A minibinder against 1,4-dihydroxy-2-naphthoyl-CoA hydrolase

The target is 1,4-dihydroxy-2-naphthoyl-CoA hydrolase, with the sequence MIWRREVNLEALNKMGADNMVEHVGIVFTRIDDNELEATMPVDNRTRQPFGLLHGGASVVLAETLGSVAGYLCTEGEQKIVGLEVNANHLRSAREGIVRGVCKAVHVGRRHQVWQIEISDEQGRLCCTSRLTTAVV

The binder starts as SDGDGDVKVELMALMADFVQEMLDRSNDLTPEERAALEAIREEAAAIVREYDPNDPEAYPRVQALSDALDDVLAPIFDRRLNQ

Here is the predicted structure of the unmutated complex.
């Protein structure tokens, strides 16, 4: 298990209240030994003008997952700041939900690298993303 | 636990892919940094092929590689942040 803080889905979802995480409908749904999972709706909050899930909304989900996972790997007063996020958009989604799974690529003392894969309800890959963070 | 063993193999595979991407796309690596990343990628791939959770050296090998990657990445990312 890579988490150095107490893991609790209710606490994670409460942390997302009253900010962008809640605004776009992100809900954390699973914490395993080295994975964090969340869902995001595909609706008027997250669609782009042509009715498909906005690529930027996928990036919001990826950054949220990686930043929270990174924070759970810190201690005390340490904080996480994002350095770089990239994304490859592979399949569109029009409705329902997407599910993001975040896995650690590297959990170092000063920097972390997270892989996020976002899939539709049928399990088809919609977006792959990597987030690099710094521990400050 | 034995579940930790499977997780570590998956993490090494992801590490190898990440390092390969850095090698392919980065224009700011020194020859020393590139060589170190190549060695790290090769070791991560070797761990994936050879991992045996019953080998007492398995975990130390993974940890040593993680530490080596951290040492290489720190100056690269520090340099990028200060530009």
């Amino acid at each position: 298990m890579i988490w150095r803080r107490e893991v609790n889905l209710e606490a994670l979802n409460k942390m997302g209240a009253d900010n962008m995480v809640e605004h776009v409908g992100i809900v954390f749904t699973r914490i395993d030994d080295n994975e964090l999972e969340a869902t995001m709706p595909v609706d008027n909050r997250t669609r782009q003008p042509f009715g498909l899930l906005h690529g930027g909304a996928s990036v919001v989900l990826a950054e949220t997952l990686g930043s929270v996972a990174g924070y759970l790997c810190t201690e005390g007063e340490q904080k996480i700041v994002g350095l770089e996020v990239n994304a490859n958009h592979l399949r569109s989604a029009r409705e329902g939900i997407v599910r993001g799974v975040c896995k650690a690529v590297h959990v170092g003392r000063r920097h972390q690298v997270w892989q996020i894969e976002i899939s539709d309800e049928q399990g088809r890959l919609c977006c792959t993303s990597r987030l690099t963070t710094a521990v400050v | 636990s034995d579940g930790d063993g499977d997780v570590k193999v998956e993490l090494m595979a992801l590490m190898a892919d990440f390092v390969q991407e850095m090698l392919d796309r980065s224009n700011d690596l020194t020859p020393e940094e590139r060589a170190a990343l190549e060695a790290i990628r090769e070791e991560a791939a070797a761990i994936v092929r050879e991992y045996d959770p019953n080998d007492p050296e398995a975990y130390p090998r993974v940890q040593a590689l993680s530490d080596a990657l951290d040492d290489v990445l720190a100056p690269i990312f520090d340099r990028r942040l200060n530009q």

All structures and effects on binding described here are computed predictions, not experimental measurements.

The first step is L11Q, at a leucine in the binder's first helix that only grazes target N34, A104 and V105. The swap is predicted to be highly beneficial and is kept. Q11 and nearby binder L14 now rest against target V105, although binder D71 loses its salt bridge to target R109. Glutamine may let the helix sit more snugly on this strand.

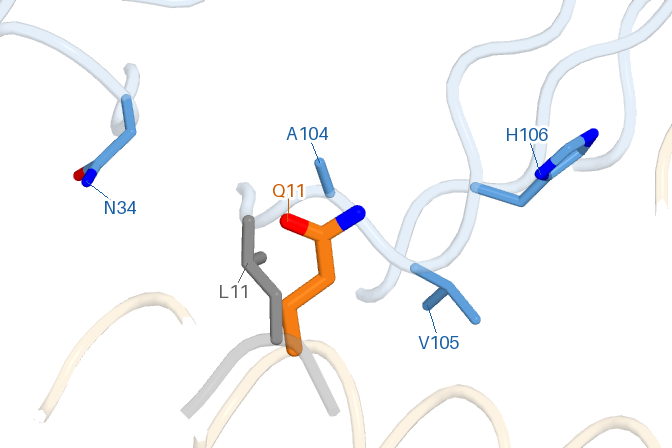
L11Q, with the old side chain in gray, the new one in orange, and target N34, A104, V105 and H106 in blue. In every panel, a dashed line is a polar contact in that particular model; only those that persist from model to model count as bonds in the text.

Next, F18D replaces a first-helix ring that lies against target V105, V113 and R130. The modelled interface deteriorates sharply, and the swap is dropped. No reliable pose emerges, plausibly because a short, charged side chain cannot cover the two valines.

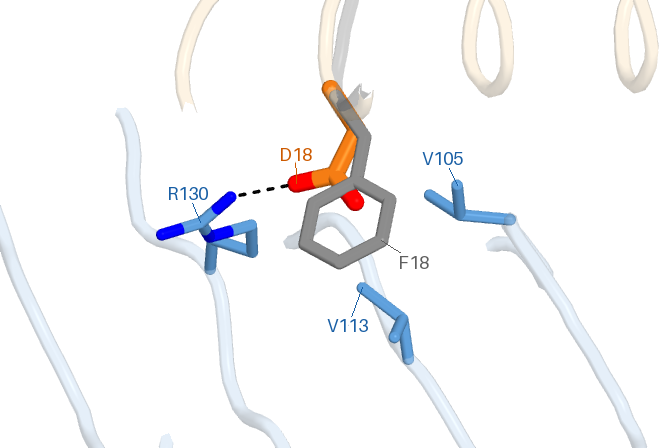
F18D beside target V105, V113 and R130.

In the binder's third helix, L73Q changes a leucine in light contact with target H106 and H111. This is predicted to be harmful, so leucine stays. Glutamine merely brushes those histidines and target V113, while binder D70 loses its hydrogen bond to target H106. The amide may be partly shielded from water without gaining a partner.

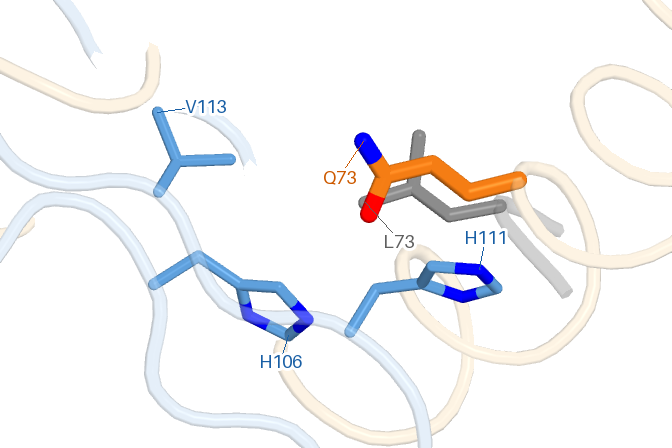
L73Q with target H106, H111 and V113.

L73E puts an acid in place of the same leucine beside the two histidines. The variant is expected to be a weaker binder and is set aside. E73 hydrogen-bonds to target H106, and binder D67 and D71 gain salt bridges to target R109. These gains do not explain the result, though stripping water from a carboxylate may cost more than they repay.

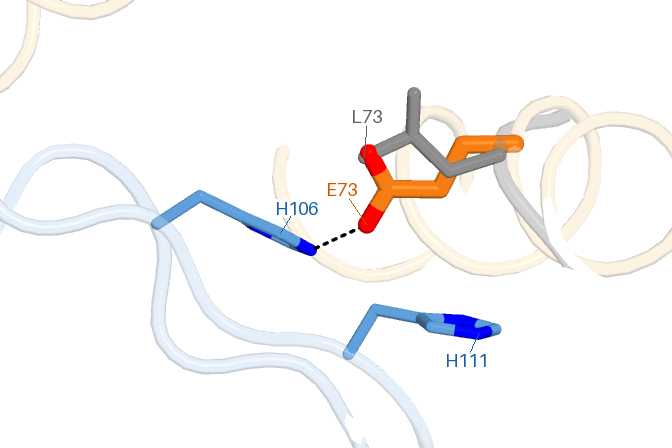
L73E near target H106 and H111.

Farther along that helix, F77M replaces a ring resting on target L83, H111 and T132. The modelled interface improves, making this the best design so far. Methionine touches the same residues, so any advantage may lie in how its flexible chain fits them.

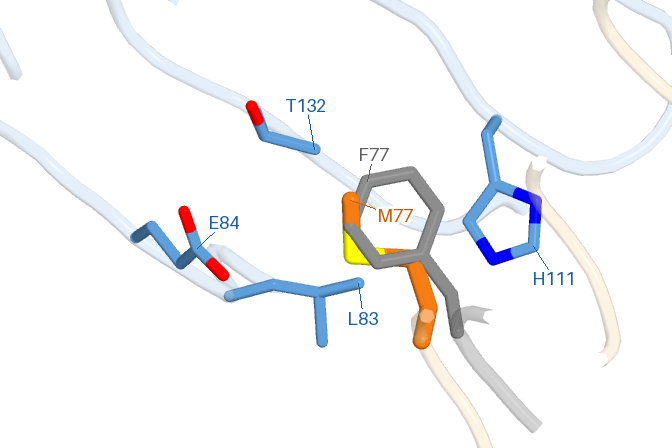
F77M against target L83, E84, H111 and T132.

S66L enlarges a third-helix serine that skims target H106 and V107. The swap is predicted to be deleterious and is discarded. Leucine only grazes H106. Binder D70 trades its salt bridge and backbone hydrogen bond with target R110 for a bridge to R109, binder D78 pairs with R110, and binder Q11 leaves target A104. The bulk seems to shift the binder without adding packing.

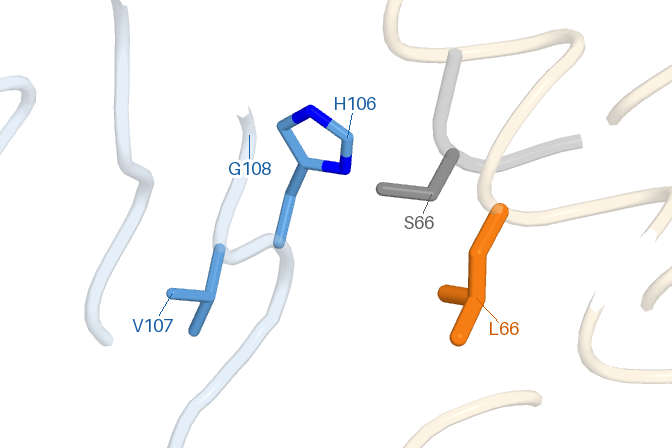
S66L alongside target H106, V107 and G108.

With F18I, a branched hydrocarbon replaces the ring over target V105, V113 and R130. A much weaker binder is expected, and phenylalanine remains. Isoleucine misses V113, although binder M22 now reaches both it and R130. Binder E10 also loses packing against target K103, and binder D70 its bond to the target R109 backbone. Hydrophobicity alone apparently cannot replace the ring's reach and flat face.

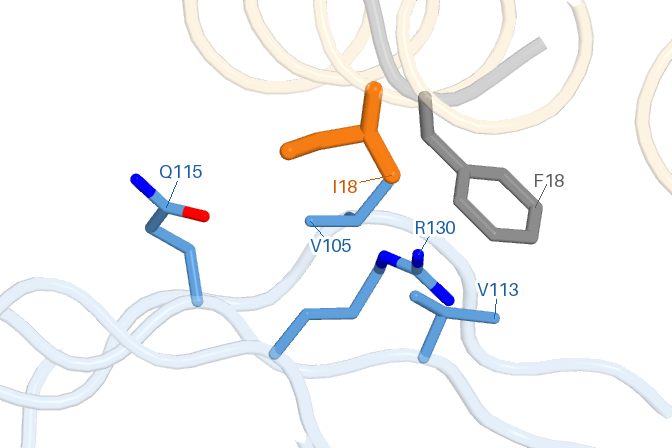
F18I among target V105, V113, Q115 and R130.

D2N alters a binder loop residue with no lasting target contact. It is predicted to be neutral and is not carried forward. Asparagine likewise finds no partner, and the loss of packing between binder Q11 and target A104 has little apparent effect.

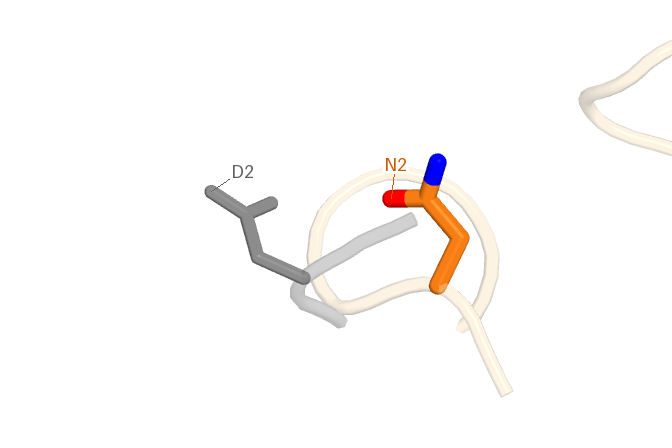
D2N, with the old binder laid onto the new pose and no target residue near enough to draw.

The next step pairs F18N, at the ring covering target V105, V113 and R130, with L69I, at a third-helix leucine lying on target H106. Together they are predicted to be very harmful, and neither is kept. I69 retains H106, but N18 misses V113. Binder Q11 and L14 lose packing on target A104 and V105, while binder M15 meets V105 and binder R25 bonds to target N88. Ring loss is a plausible cause, given the earlier swaps there, but the share of L69I is unknown.

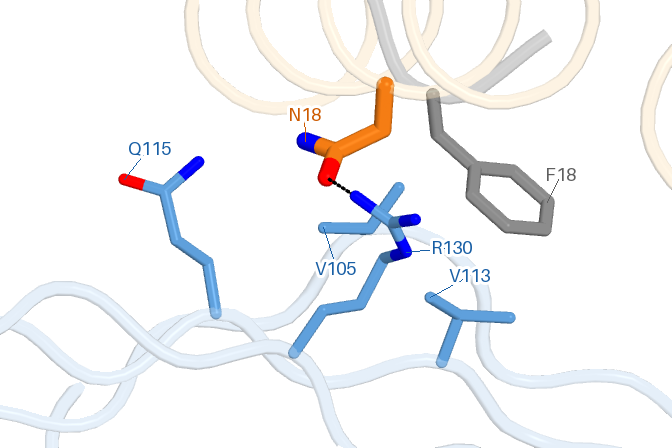
F18N with target V105, V113, Q115 and R130.

K8Y and M77W also come together. Binder K8, in the first helix, has no steady target contact, whereas M77 lies on target L83, H111 and T132. The pair is predicted to be helpful, and both swaps join the best design so far. Y8 remains without a partner, while W77 keeps methionine's contacts and adds target E84. Wider coverage by the indole could explain the gain, though neither swap is tested alone.

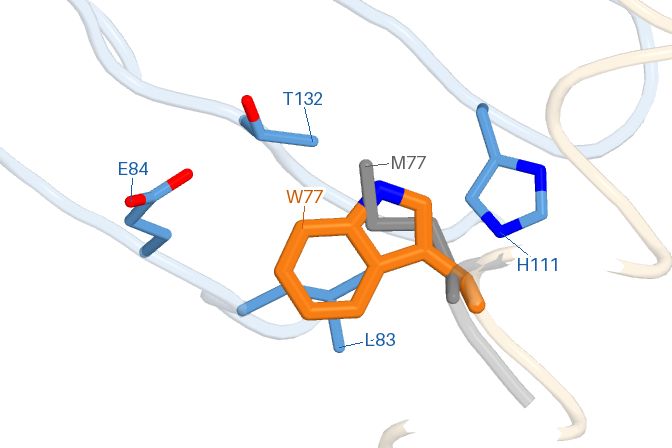
M77W against target L83, E84, H111 and T132.

Another step combines E10V and W77F. Binder E10 packs and forms a salt bridge with target K103, close to the like-charged target E35, and W77 spans target L83, E84, H111 and T132. The modelled interface deteriorates, so both swaps are dropped. Valine hardly reaches K103, and phenylalanine keeps only H111 and T132. The lost charge pair, the smaller ring or both may be responsible.

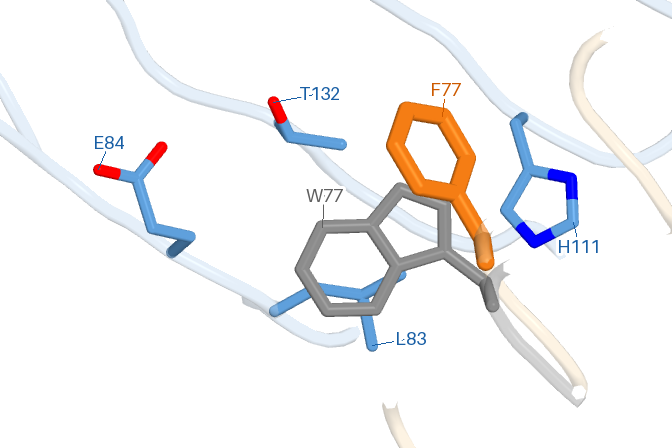
W77F beside target L83, E84, H111 and T132.

E21F changes a first-helix glutamate paired with target R130, while the accompanying L73M changes the leucine near target H106 and H111. The combination is predicted to be harmless but is not adopted. F21 gives up the salt bridge and only brushes target N86 and R130, whereas M73 settles against target H111 and V113. A loss and a gain may cancel, or both may matter little.

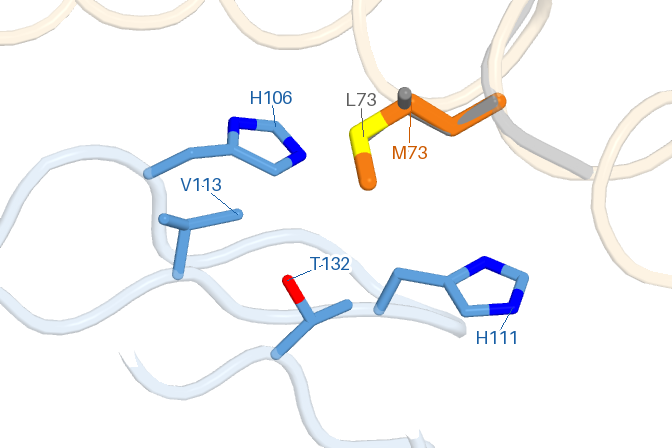
L73M amid target H106, H111, V113 and T132.

L69E introduces a charge where leucine leans on target H106. This variant is expected to be a far weaker binder, and leucine is retained. Glutamate still lies against H106 and even hydrogen-bonds to it, but binder W77 slips from target L83 and E84 toward V113, and binder A74 leaves target R110. The leucine may help position the whole third helix.

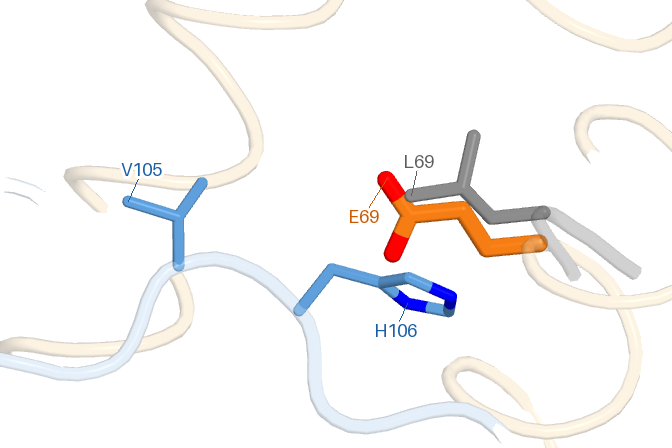
L69E next to target V105 and H106.

Q11D replaces the glutamine resting on target A104 and V105. It is predicted to be strongly deleterious and is rejected. Aspartate makes only glancing contact with these residues and target N34. It is probably too short, and its charge may be unwelcome near the target's acidic D33 and E35.

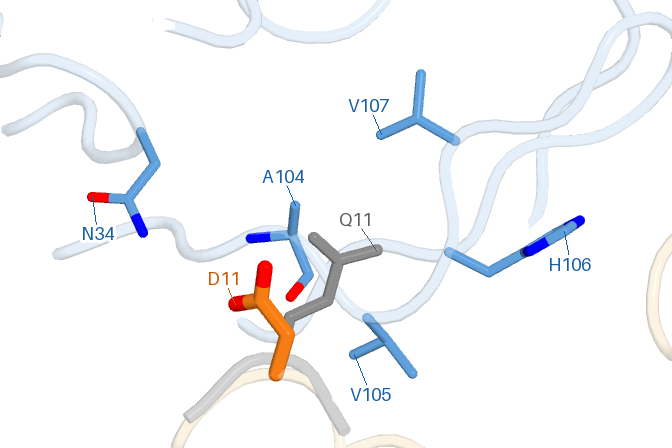
Q11D near target N34, A104, V105, H106 and V107.

At the binder's amino terminus, S1G trims a serine with no persistent target contact. The modelled interface is essentially unchanged, and serine stays. Glycine makes no steady contact either, consistent with a loose chain end.

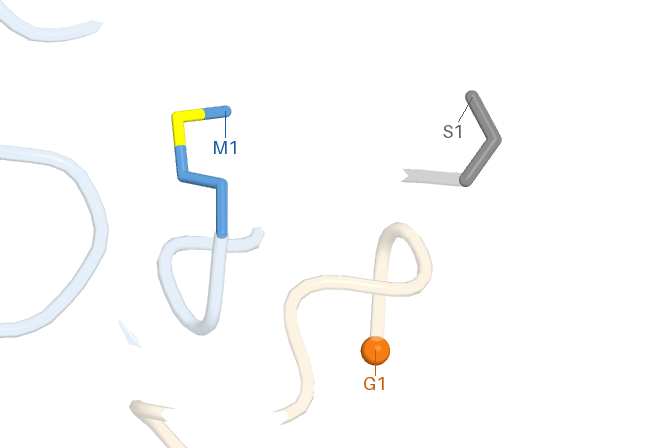
S1G and target M1, with the old binder laid onto the new pose.

L69A shortens the leucine that sits against target H106. A weaker binder is expected, so the swap is not kept. Alanine scarcely reaches the histidine, which binder M15 now contacts, and binder W77 again moves from target L83 and E84 to V113. That shared shift supports a positioning role for leucine.

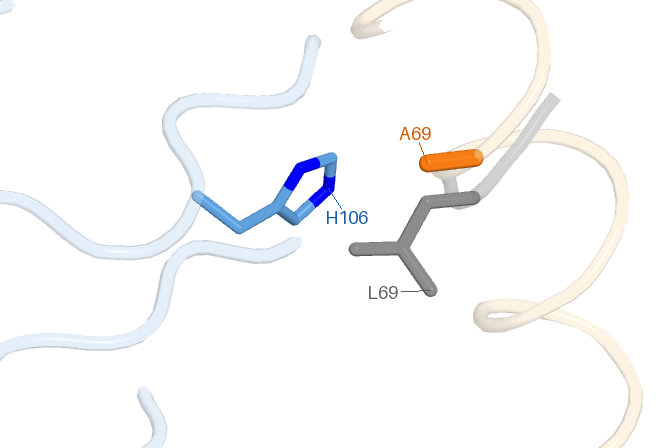
L69A facing target H106.

V7T adds a hydroxyl where a first-helix valine touches target N34. The effect is predicted to be neutral, leaving the best design so far as it is. Threonine has no steady target contact, which suggests that this one contributes little.

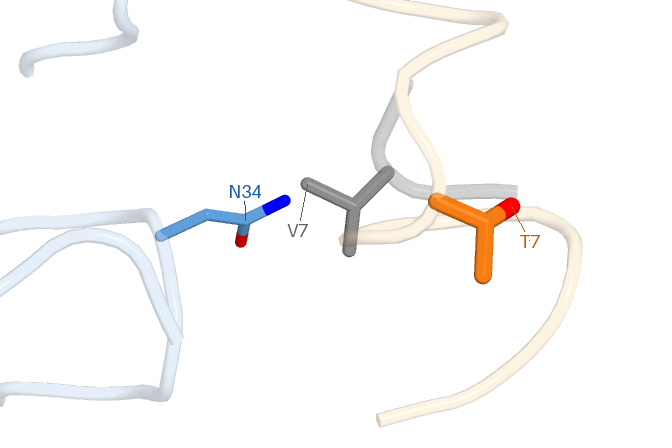
V7T beside target N34.

L69E then returns with D70W. Binder L69 rests on target H106, while D70 hydrogen-bonds to that histidine and to the backbone of target R109, R110 and H111, and nestles against H106, G108 and R110. The modelled interface deteriorates severely, and both swaps are discarded. There is no dependable pose to interpret. L69E is already very harmful alone in the predictions, so the cost of removing the aspartate's network cannot be separated.

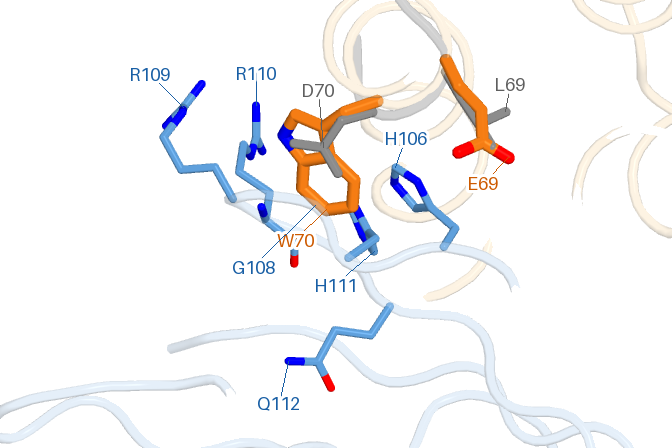
D70W and L69E laid onto the earlier design's pose, with target H106 and G108 through Q112.

The best design overall carries K8Y, L11Q and F77W, and is expected to be a much stronger binder than the starting design, with a confidently modelled interface. Its sequence is SDGDGDVYVEQMALMADFVQEMLDRSNDLTPEERAALEAIREEAAAIVREYDPNDPEAYPRVQALSDALDDVLAPIWDRRLNQ

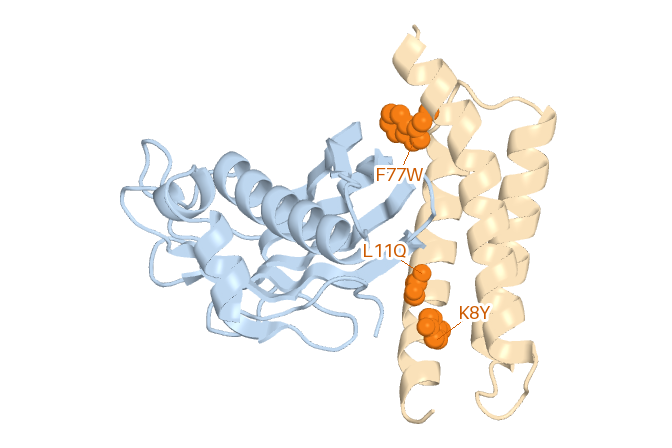
The final complex, with the target in pale blue, the binder in pale orange and side chains that differ from the start as orange spheres.

Against this target, the predictions favor two helices laid over the strands. On the binder's first helix, they favor neutral glutamine at position 11, against target A104 and V105, and phenylalanine at 18, spanning target V105, V113 and R130. On the third, they favor leucine at 69 against target H106, a nonpolar residue at 73, and a large hydrophobic residue at 77 over target L83, H111 and T132, where methionine outperforms phenylalanine and tryptophan, tested alongside Y8, features in the best design.

Binder acids line this core in the model, with E10, E21 and D78 pairing with target K103, R130 and R110, and D70 gripping the backbone of the target's arginine loop, although none is tested alone. The predictions disfavor acids at binder positions 11, 18, 69 and 73, smaller side chains at 18 and 69, and leucine's bulk at 66, even when a new hydrogen bond or salt bridge comes with the swap.